# Binder variants against a ubiquitin-like protease family protein

The target is the ubiquitin-like protease family profile domain-containing protein from Onygenales.

Target sequence: MAELFIAISQPRNQTLGTYHWALYLQISSTEHAVFQIVGDPCNFKYDESSAAPQNSIHHIENIRVAEIDHVDHFRQVVKDQKIENEMYNWGCQQWVLDVLEALVEDDLLTDYDHDEAKLKLVPLFGVQIEDKYEV

Starting binder: NFNLKGMTEKEKLERLQRRLKRIVGRRIDIAEAEAAQGINPDIYKEMKELKKLVNKKSGKMSVEELIKVVEAALKYKYNSRLFIEELKKLLN

Modelled complex:
């Protein structure tokens, strides 16, 4: 049974100044997948890696969401999620929220698990990190 | 479109109502966070009024009507002014 987290890390672009959010699936104790969008407003691209996010010096925390029973279906929902490159005010945080909603619609998350995750994520949404710099 | 195939009328209504409330709830939470930062505080007030209208009307709507409302909510999900205006028209 895989475990879904939202991985929170330091801002990827100093001009944005907001936390970076990614989807992290711990498939087993040794098998990891990170799903995210990377880039700048209006120029985001999908990215997937097998690294554990906690091994990055930029990592802040993992917020647990739920167990995921159907990993292949999860991967398809994530890959099908539209990247909204026509909007300046859209980025990785909105993308994560969009994916969580799509997962509920495909019955991969319950309403309860979605709502609990959202309660933890919304206080971080749009928060400006003025003292954080690349190391 | 909405993954309703094979559902009873009651199941379709419940699923569409939950989806609509989830979309509107996200818009309210985001609007609240923005208002706390001094950004568009009138949008937060209008979203709260929209939530009241959704709660009042959604239980009285047909599947066909709910589909139209959810489609509008998805179409305007990143434009708060149009989201509020178009949903109010459909819930009226």
């Amino acid at each position: 049974m895989a475990e879904l987290f939202i991985a929170i890390s330091q801002p990827r672009n100093q001009t944005l100044g907001t936390y970076h959010w990614a989807l992290y699936l711990q498939i087993s104790s040794t098998e990891h997948a990170v799903f995210q969008i990377v880039g700048d407003p209006c120029n985001f691209k999908y990215d997937e890696s097998s690294a554990a996010p906690q091994n990055s010096i930029h990592h802040i925390e993992n917020i647990r969401v739920a167990e995921i029973d159907h990993v292949d279906h999860f991967r398809q929902v994530v890959k099908d999620q539209k990247i909204e490159n026509e909007m300046y005010n859209w980025g990785c945080q909105q993308w994560v929220l969009d994916v969580l909603e799509a997962l509920v619609e495909d019955d991969l998350l319950t309403d309860y698990d979605h709502d609990e995750a959202k309660l933890k994520l919304v206080p971080l949404f749009g928060v400006q990190i003025e003292d954080k710099y690349e190391v | 479109n909405f993954n309703l195939k094979g559902m009873t009328e009651k199941e379709k209504l419940e699923r569409l109502q939950r989806r609509l409330k989830r979309i509107v709830g996200r818009r309210i939470d985001i609007a609240e966070a923005e208002a706390a930062q001094g950004i568009n505080p009138d949008i937060y007030k209008e979203m709260k009024e929209l939530k009241k209208l959704v709660n009042k009307k959604s239980g009285k709507m047909s599947v066909e009507e709910l589909i139209k409302v959810v489609e509008a909510a998805l179409k305007y999900k990143y434009n708060s002014r149009l989201f509020i205006e178009e949903l109010k028209k459909l819930l009226n």

All structures and binding effects here come from predicted complexes, and none is measured.

## Variant 1

With p.Arg15Phe + p.Arg26Tyr + p.Tyr78Ala, predicted affinity is far lower than for the starting binder, our first incumbent. In the incumbent's first helix, Arg15 pairs with target Asp107, and Arg26 with target Asp98 and Glu101. Its loop residue Tyr78 lies against target Glu84, Met87, Trp90 and Gln94. The variant cannot be docked reliably, and the three mutations' effects cannot be separated.

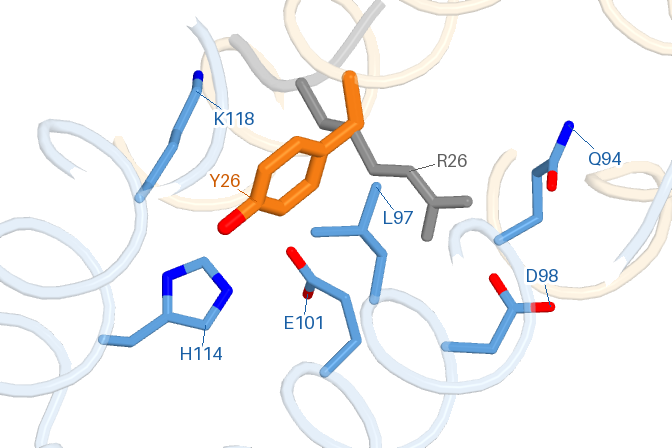
The p.Arg26Tyr site, with the old side chain gray, the new one orange, and target residues including Asp98 and Glu101 blue. Here and below, any dashes link polar atoms that lie close in one sampled model; a bond that most other predictions lack is treated as absent in the text.

## Variant 2

On its own, p.Tyr78Asn lowers predicted affinity sharply. Tyrosine supplies both ring packing and hydrogen bonds to target Trp90 and Asp98, whereas asparagine yields no dependable binding mode. A small amide probably cannot cover this broad patch.

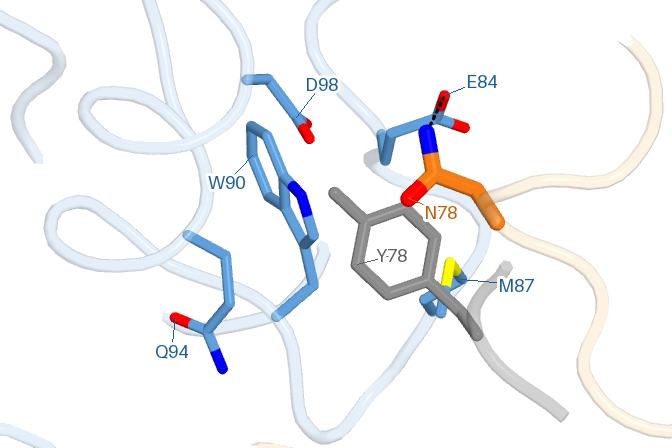
Binder p.Tyr78Asn beside target Met87, Trp90 and Gln94.

## Variant 3

Predicted affinity is much lower with p.Arg26His. Histidine stays against target Leu97 and hydrogen-bonds to target Lys118, but both salt bridges go, as does binder Tyr78's hydrogen bond to target Trp90. The ring may fit poorly here, so lost charge need not be the cause.

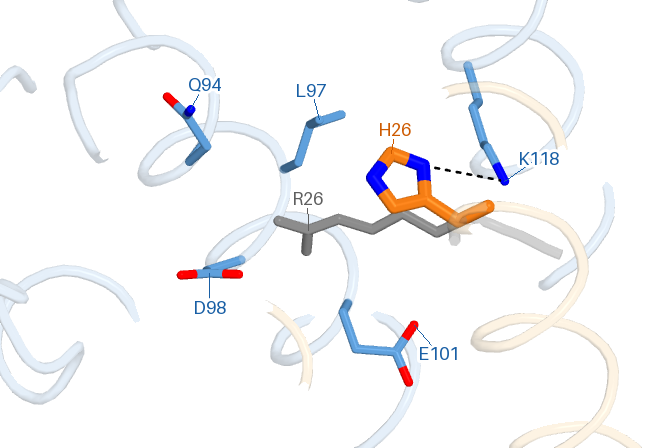
Binder p.Arg26His among target Leu97, Asp98, Glu101 and Lys118.

## Variant 4

The combination p.Asn3Thr + p.Arg22Thr + p.Arg26Ser gives lower predicted affinity. Binder Arg22 rests on target Val104 and His114 and pairs with target Glu105 and Asp111, a surface threonine hardly reaches. Binder Ser26 hydrogen-bonds to target Glu101, while Thr3, in the binder's opening loop, makes no lasting contact. Shortening the two arginines plausibly costs more than binder Arg18 recovers through new contacts with target Val104 and Asp107.

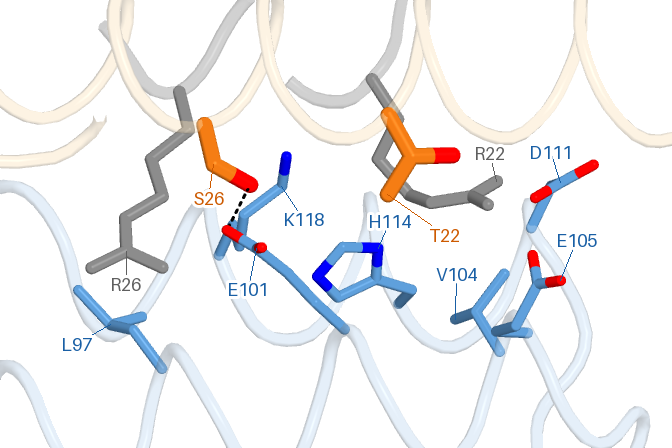
Binder p.Arg22Thr + p.Arg26Ser facing target Glu101, Val104, Asp111 and His114.

## Variant 5

With p.Tyr78Trp, predicted affinity is higher, and this variant becomes the incumbent. Tryptophan keeps the packing against target Met87, Trp90 and Gln94 and the hydrogen bond to target Asp98, and extends to target Leu97 and Phe125. The indole's larger nonpolar face appears to outweigh losing the target Glu84 contact and Trp90 hydrogen bond.

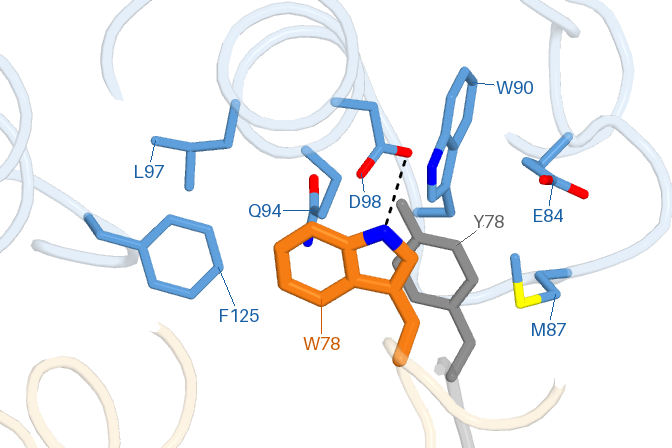
Binder p.Tyr78Trp with target Trp90, Leu97, Asp98 and Phe125.

## Variant 6

Introducing p.Arg15Lys lowers predicted affinity. In the incumbent, Arg15 forms salt bridges with target Glu105 and Asp107 and hydrogen-bonds to the Glu105 backbone. Lysine only grazes that glutamate, suggesting that charge cannot replace arginine's reach and multiple hydrogen-bond donors.

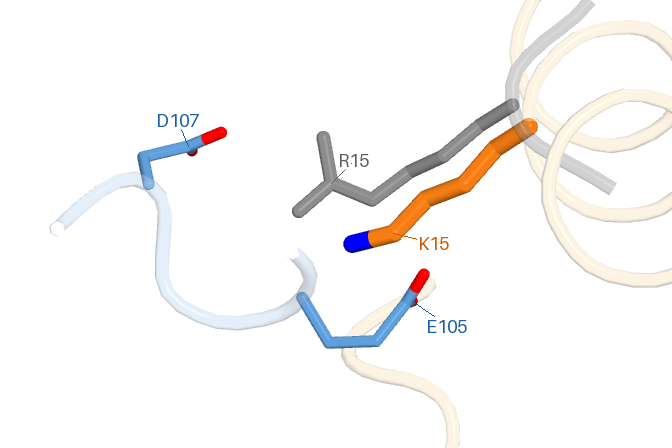
Binder p.Arg15Lys near target Glu105 and Asp107.

## Variant 7

For p.Arg19Glu, predicted affinity is far lower. Arg19, on the binder's first helix, leans on target Glu105 and pairs with its charge. The variant has no reliable placement, plausibly because it turns a carboxylate toward an acidic surface.

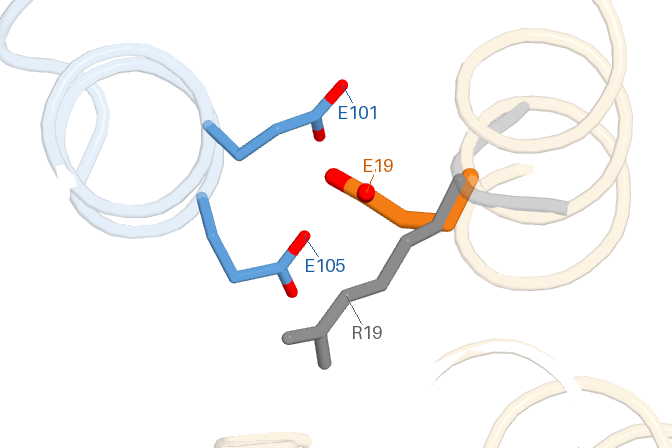
Binder p.Arg19Glu, superimposed on the incumbent's pose, with target Glu101 and Glu105.

## Variant 8

The mutation p.Arg15Leu leaves predicted affinity much lower. Leucine cannot make arginine's polar bonds and finds no stable contact, while binder Arg22 loses its packing against target Glu101, Val104 and His114. The penalty exceeds lysine's, consistent with charge mattering alongside shape.

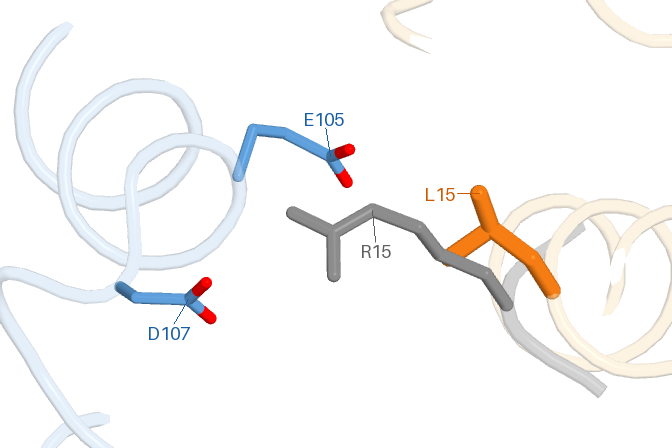
Binder p.Arg15Leu opposite target Glu105 and Asp107.

## Variant 9

Together, p.Arg15Lys + p.Arg22Asn + p.Gly25Thr lower predicted affinity greatly. Neither Lys15 nor Thr25 of the binder engages the target steadily, and its Asn22 offers only a hydrogen bond to target Asp111 in place of arginine's salt bridges and packing. Binder Arg26 also shifts partners. The drop exceeds that from p.Arg15Lys alone, with position 22 the likelier extra cause.

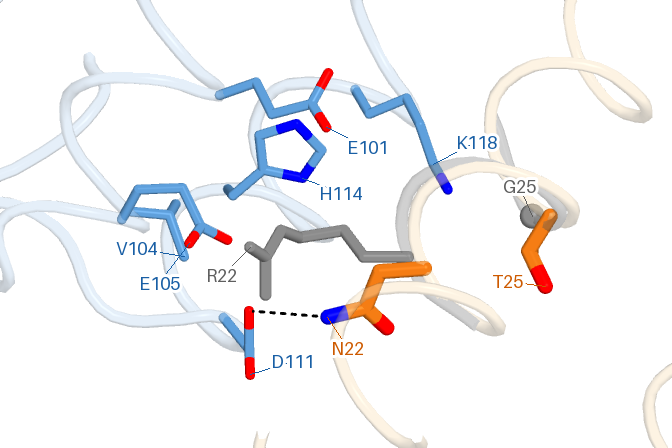
Binder p.Arg22Asn + p.Gly25Thr with target Asp111, His114 and Lys118.

## Variant 10

Predicted affinity comes out far lower for p.Gln37Trp. At this position, further along the binder's first helix, both side chains merely brush target Val127. The contacts do not explain the loss.

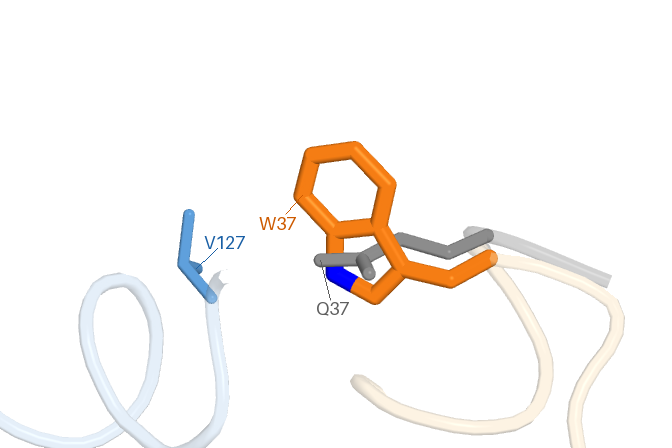
Binder p.Gln37Trp beside target Val127.

## Variant 11

With p.Arg26Leu + p.Asp29Ala + p.Trp78Tyr, predicted affinity is lower. Binder Leu26 and Ala29 both touch target Lys118, but the salt bridges from these positions to target Asp98 and Lys118 disappear. Tyrosine also gives up target Leu97 and Phe125. Given variant 5, that reversion probably contributes.

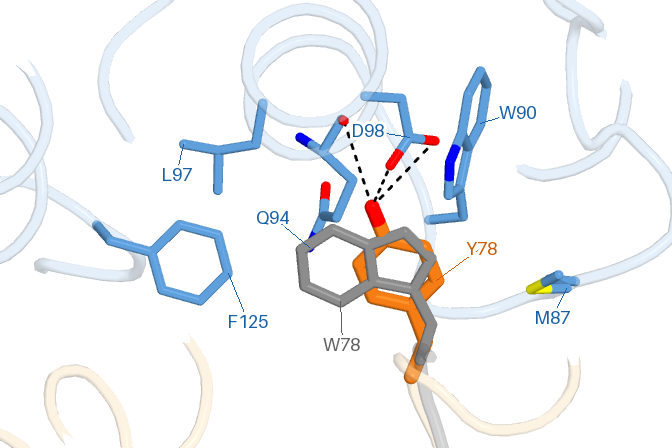
Binder p.Trp78Tyr with target Trp90, Gln94, Leu97 and Phe125.

## Variant 12

The single mutation p.Asn3Gly sends predicted affinity much lower. Binder Asn3 only skims target Glu105 and Asp106, yet the variant cannot be placed with confidence. Glycine might loosen the loop, but such faint contacts offer no explanation.

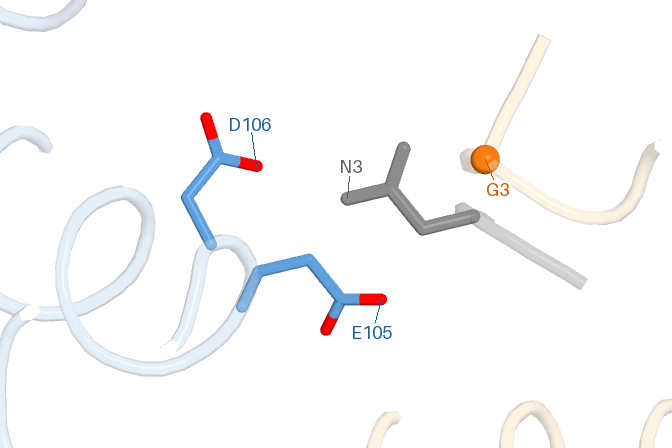
Binder p.Asn3Gly near target Glu105 and Asp106.

## Variant 13

Combining p.Phe2Tyr + p.Asp29Ala + p.Trp78Tyr gives far lower predicted affinity. Binder Tyr2 loses phenylalanine's slight contact with target Glu105, and binder Ala29 retains target Val122 but cannot pair with Lys118. The smaller ring at position 78 again misses target Leu97 and Phe125. Variant 11 shares those last two mutations, which casts suspicion on them without isolating either.

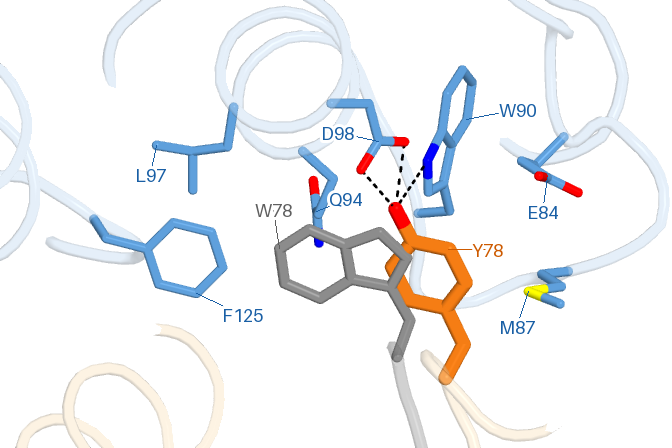
Binder p.Trp78Tyr among target Met87, Trp90, Gln94 and Asp98.

## Variant 14

Predicted affinity falls far lower with p.Gly25Glu + p.Arg26Tyr + p.Trp78Ser. Binder Gly25 scarcely meets the target, whereas its Arg26 and Trp78 both engage target Leu97 and Asp98. No trustworthy complex emerges for the variant. Losing the aromatic ring at 78 is a plausible cause, as in variant 2, though the other mutations may contribute.

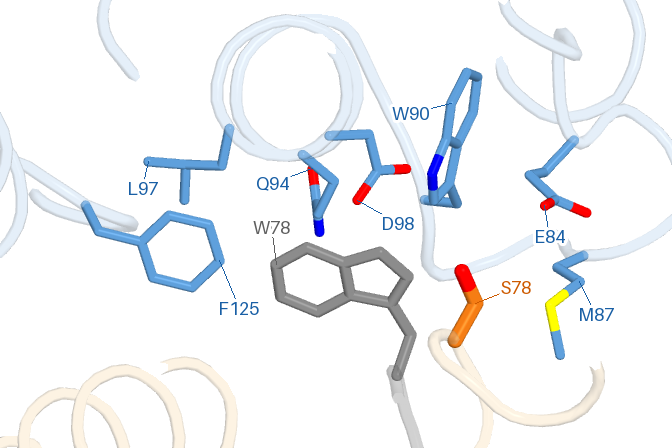
Binder p.Trp78Ser with target Met87, Trp90, Leu97 and Phe125.

## Variant 15

After p.Gln37Lys, predicted affinity is essentially unchanged, and the incumbent stays. Lysine approaches target Pro123 and Phe125 as well as Val127, but these glancing contacts apparently add little.

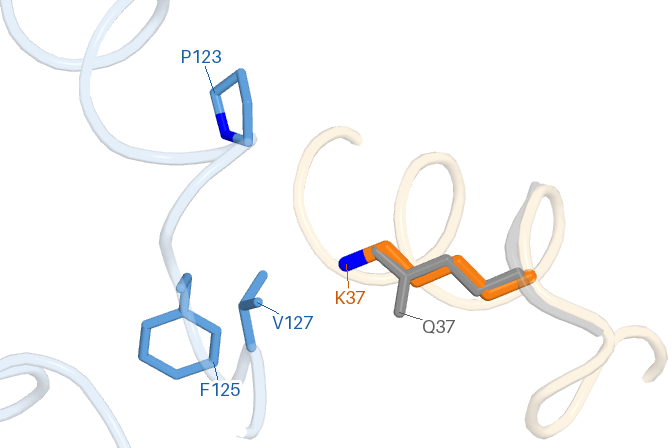
Binder p.Gln37Lys near target Pro123, Phe125 and Val127.

## Variant 16

With p.Asp29Tyr, predicted affinity is much lower. Tyrosine lies against target Lys118, Leu119 and Val122 but forfeits aspartate's salt bridge to that lysine. Extra packing seems a poor exchange for the charge pair, although the ring's bulk could also matter.

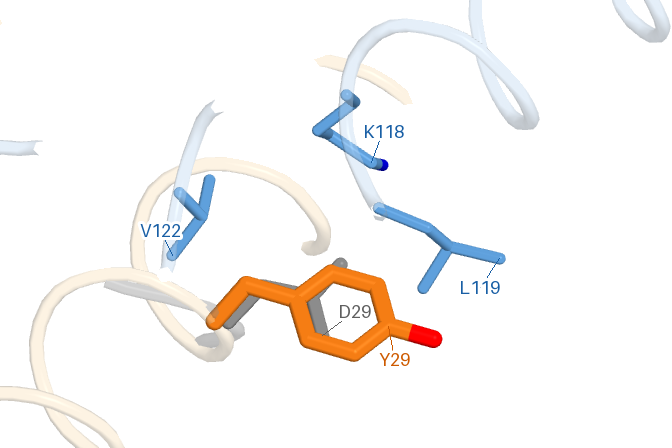
Binder p.Asp29Tyr facing target Lys118, Leu119 and Val122.

## Variant 17

For p.Arg26Gln + p.Ile28Val + p.Gln37Arg, predicted affinity is higher, and all three mutations join Trp78 in the new incumbent. Binder Gln26 keeps the packing against target Leu97 and Lys118 without the salt bridge to Asp98, so a positive charge here is dispensable in this setting. Binder Arg37 gains a hydrogen bond to the backbone of target Phe125, while position 28 has no persistent contact before or after. The new bond is an appealing explanation, but none of these mutations is tested alone.

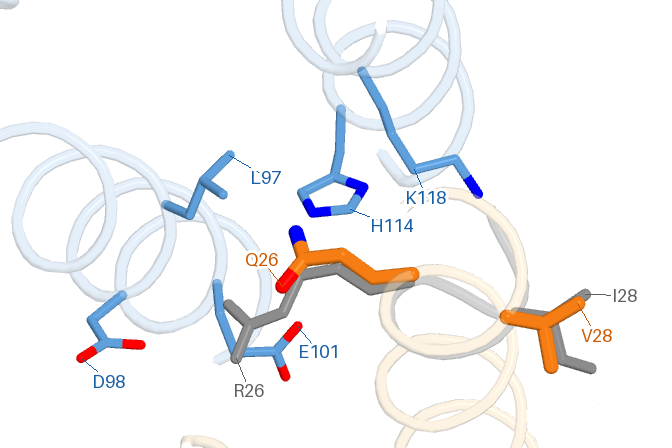
Binder p.Arg26Gln + p.Ile28Val with target Leu97, Asp98 and Lys118.

## Variant 18

Adding p.Arg22Gln + p.Ile30Gln + p.Trp78Phe makes predicted affinity far lower. The mutations remove binder Arg22's charge from beside target Glu101 and Asp111, put an amide where binder Ile30 meets target Val122 and Phe125, and shrink the ring at 78. The resulting binding mode is uncertain, and any of the three could be responsible.

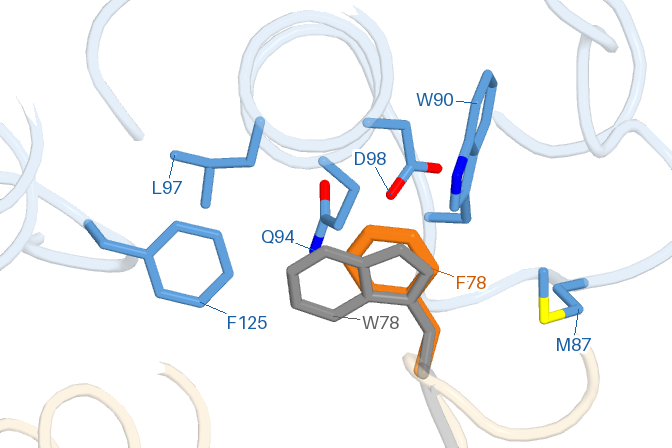
Binder p.Trp78Phe, overlaid on the incumbent's pose, with target Trp90, Leu97, Asp98 and Phe125.

## What the target favors

Variant 17 is the best overall, with predicted affinity far higher than the starting binder's and a confidently modelled interface. It carries p.Arg26Gln + p.Ile28Val + p.Gln37Arg + p.Tyr78Trp.

Final binder: NFNLKGMTEKEKLERLQRRLKRIVGQRVDIAEAEAARGINPDIYKEMKELKKLVNKKSGKMSVEELIKVVEAALKYKWNSRLFIEELKKLLN

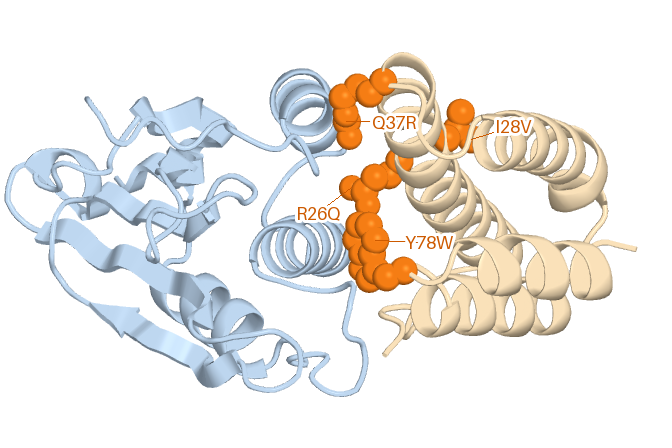
The final complex, with the target pale blue, the binder pale orange and side chains that differ from the start as orange spheres.

The predictions favor tryptophan at binder position 78, spanning target Met87, Trp90, Gln94, Leu97 and Phe125 and hydrogen-bonding to target Asp98, which also pairs with binder Lys77. They also favor arginines at binder positions 15, 19 and 22, which join Arg18 in facing the target's acidic Glu101, Glu105, Asp107 and Asp111.

Further along the helix, the preferred chemistry changes. Binder Asp29 complements target Lys118, and binder Ile30 covers the nonpolar target Val122 and Phe125. Glutamine at 26 and arginine at 37 are favored as part of a combination that includes valine at 28.

The predictions argue against small residues at 78, shorter or uncharged replacements at 15 and 22, and an acid at 19. They also disfavor histidine at 26, tyrosine at 29, tryptophan at 37 and glycine at 3, the last two showing that even a lightly contacting position can be sensitive.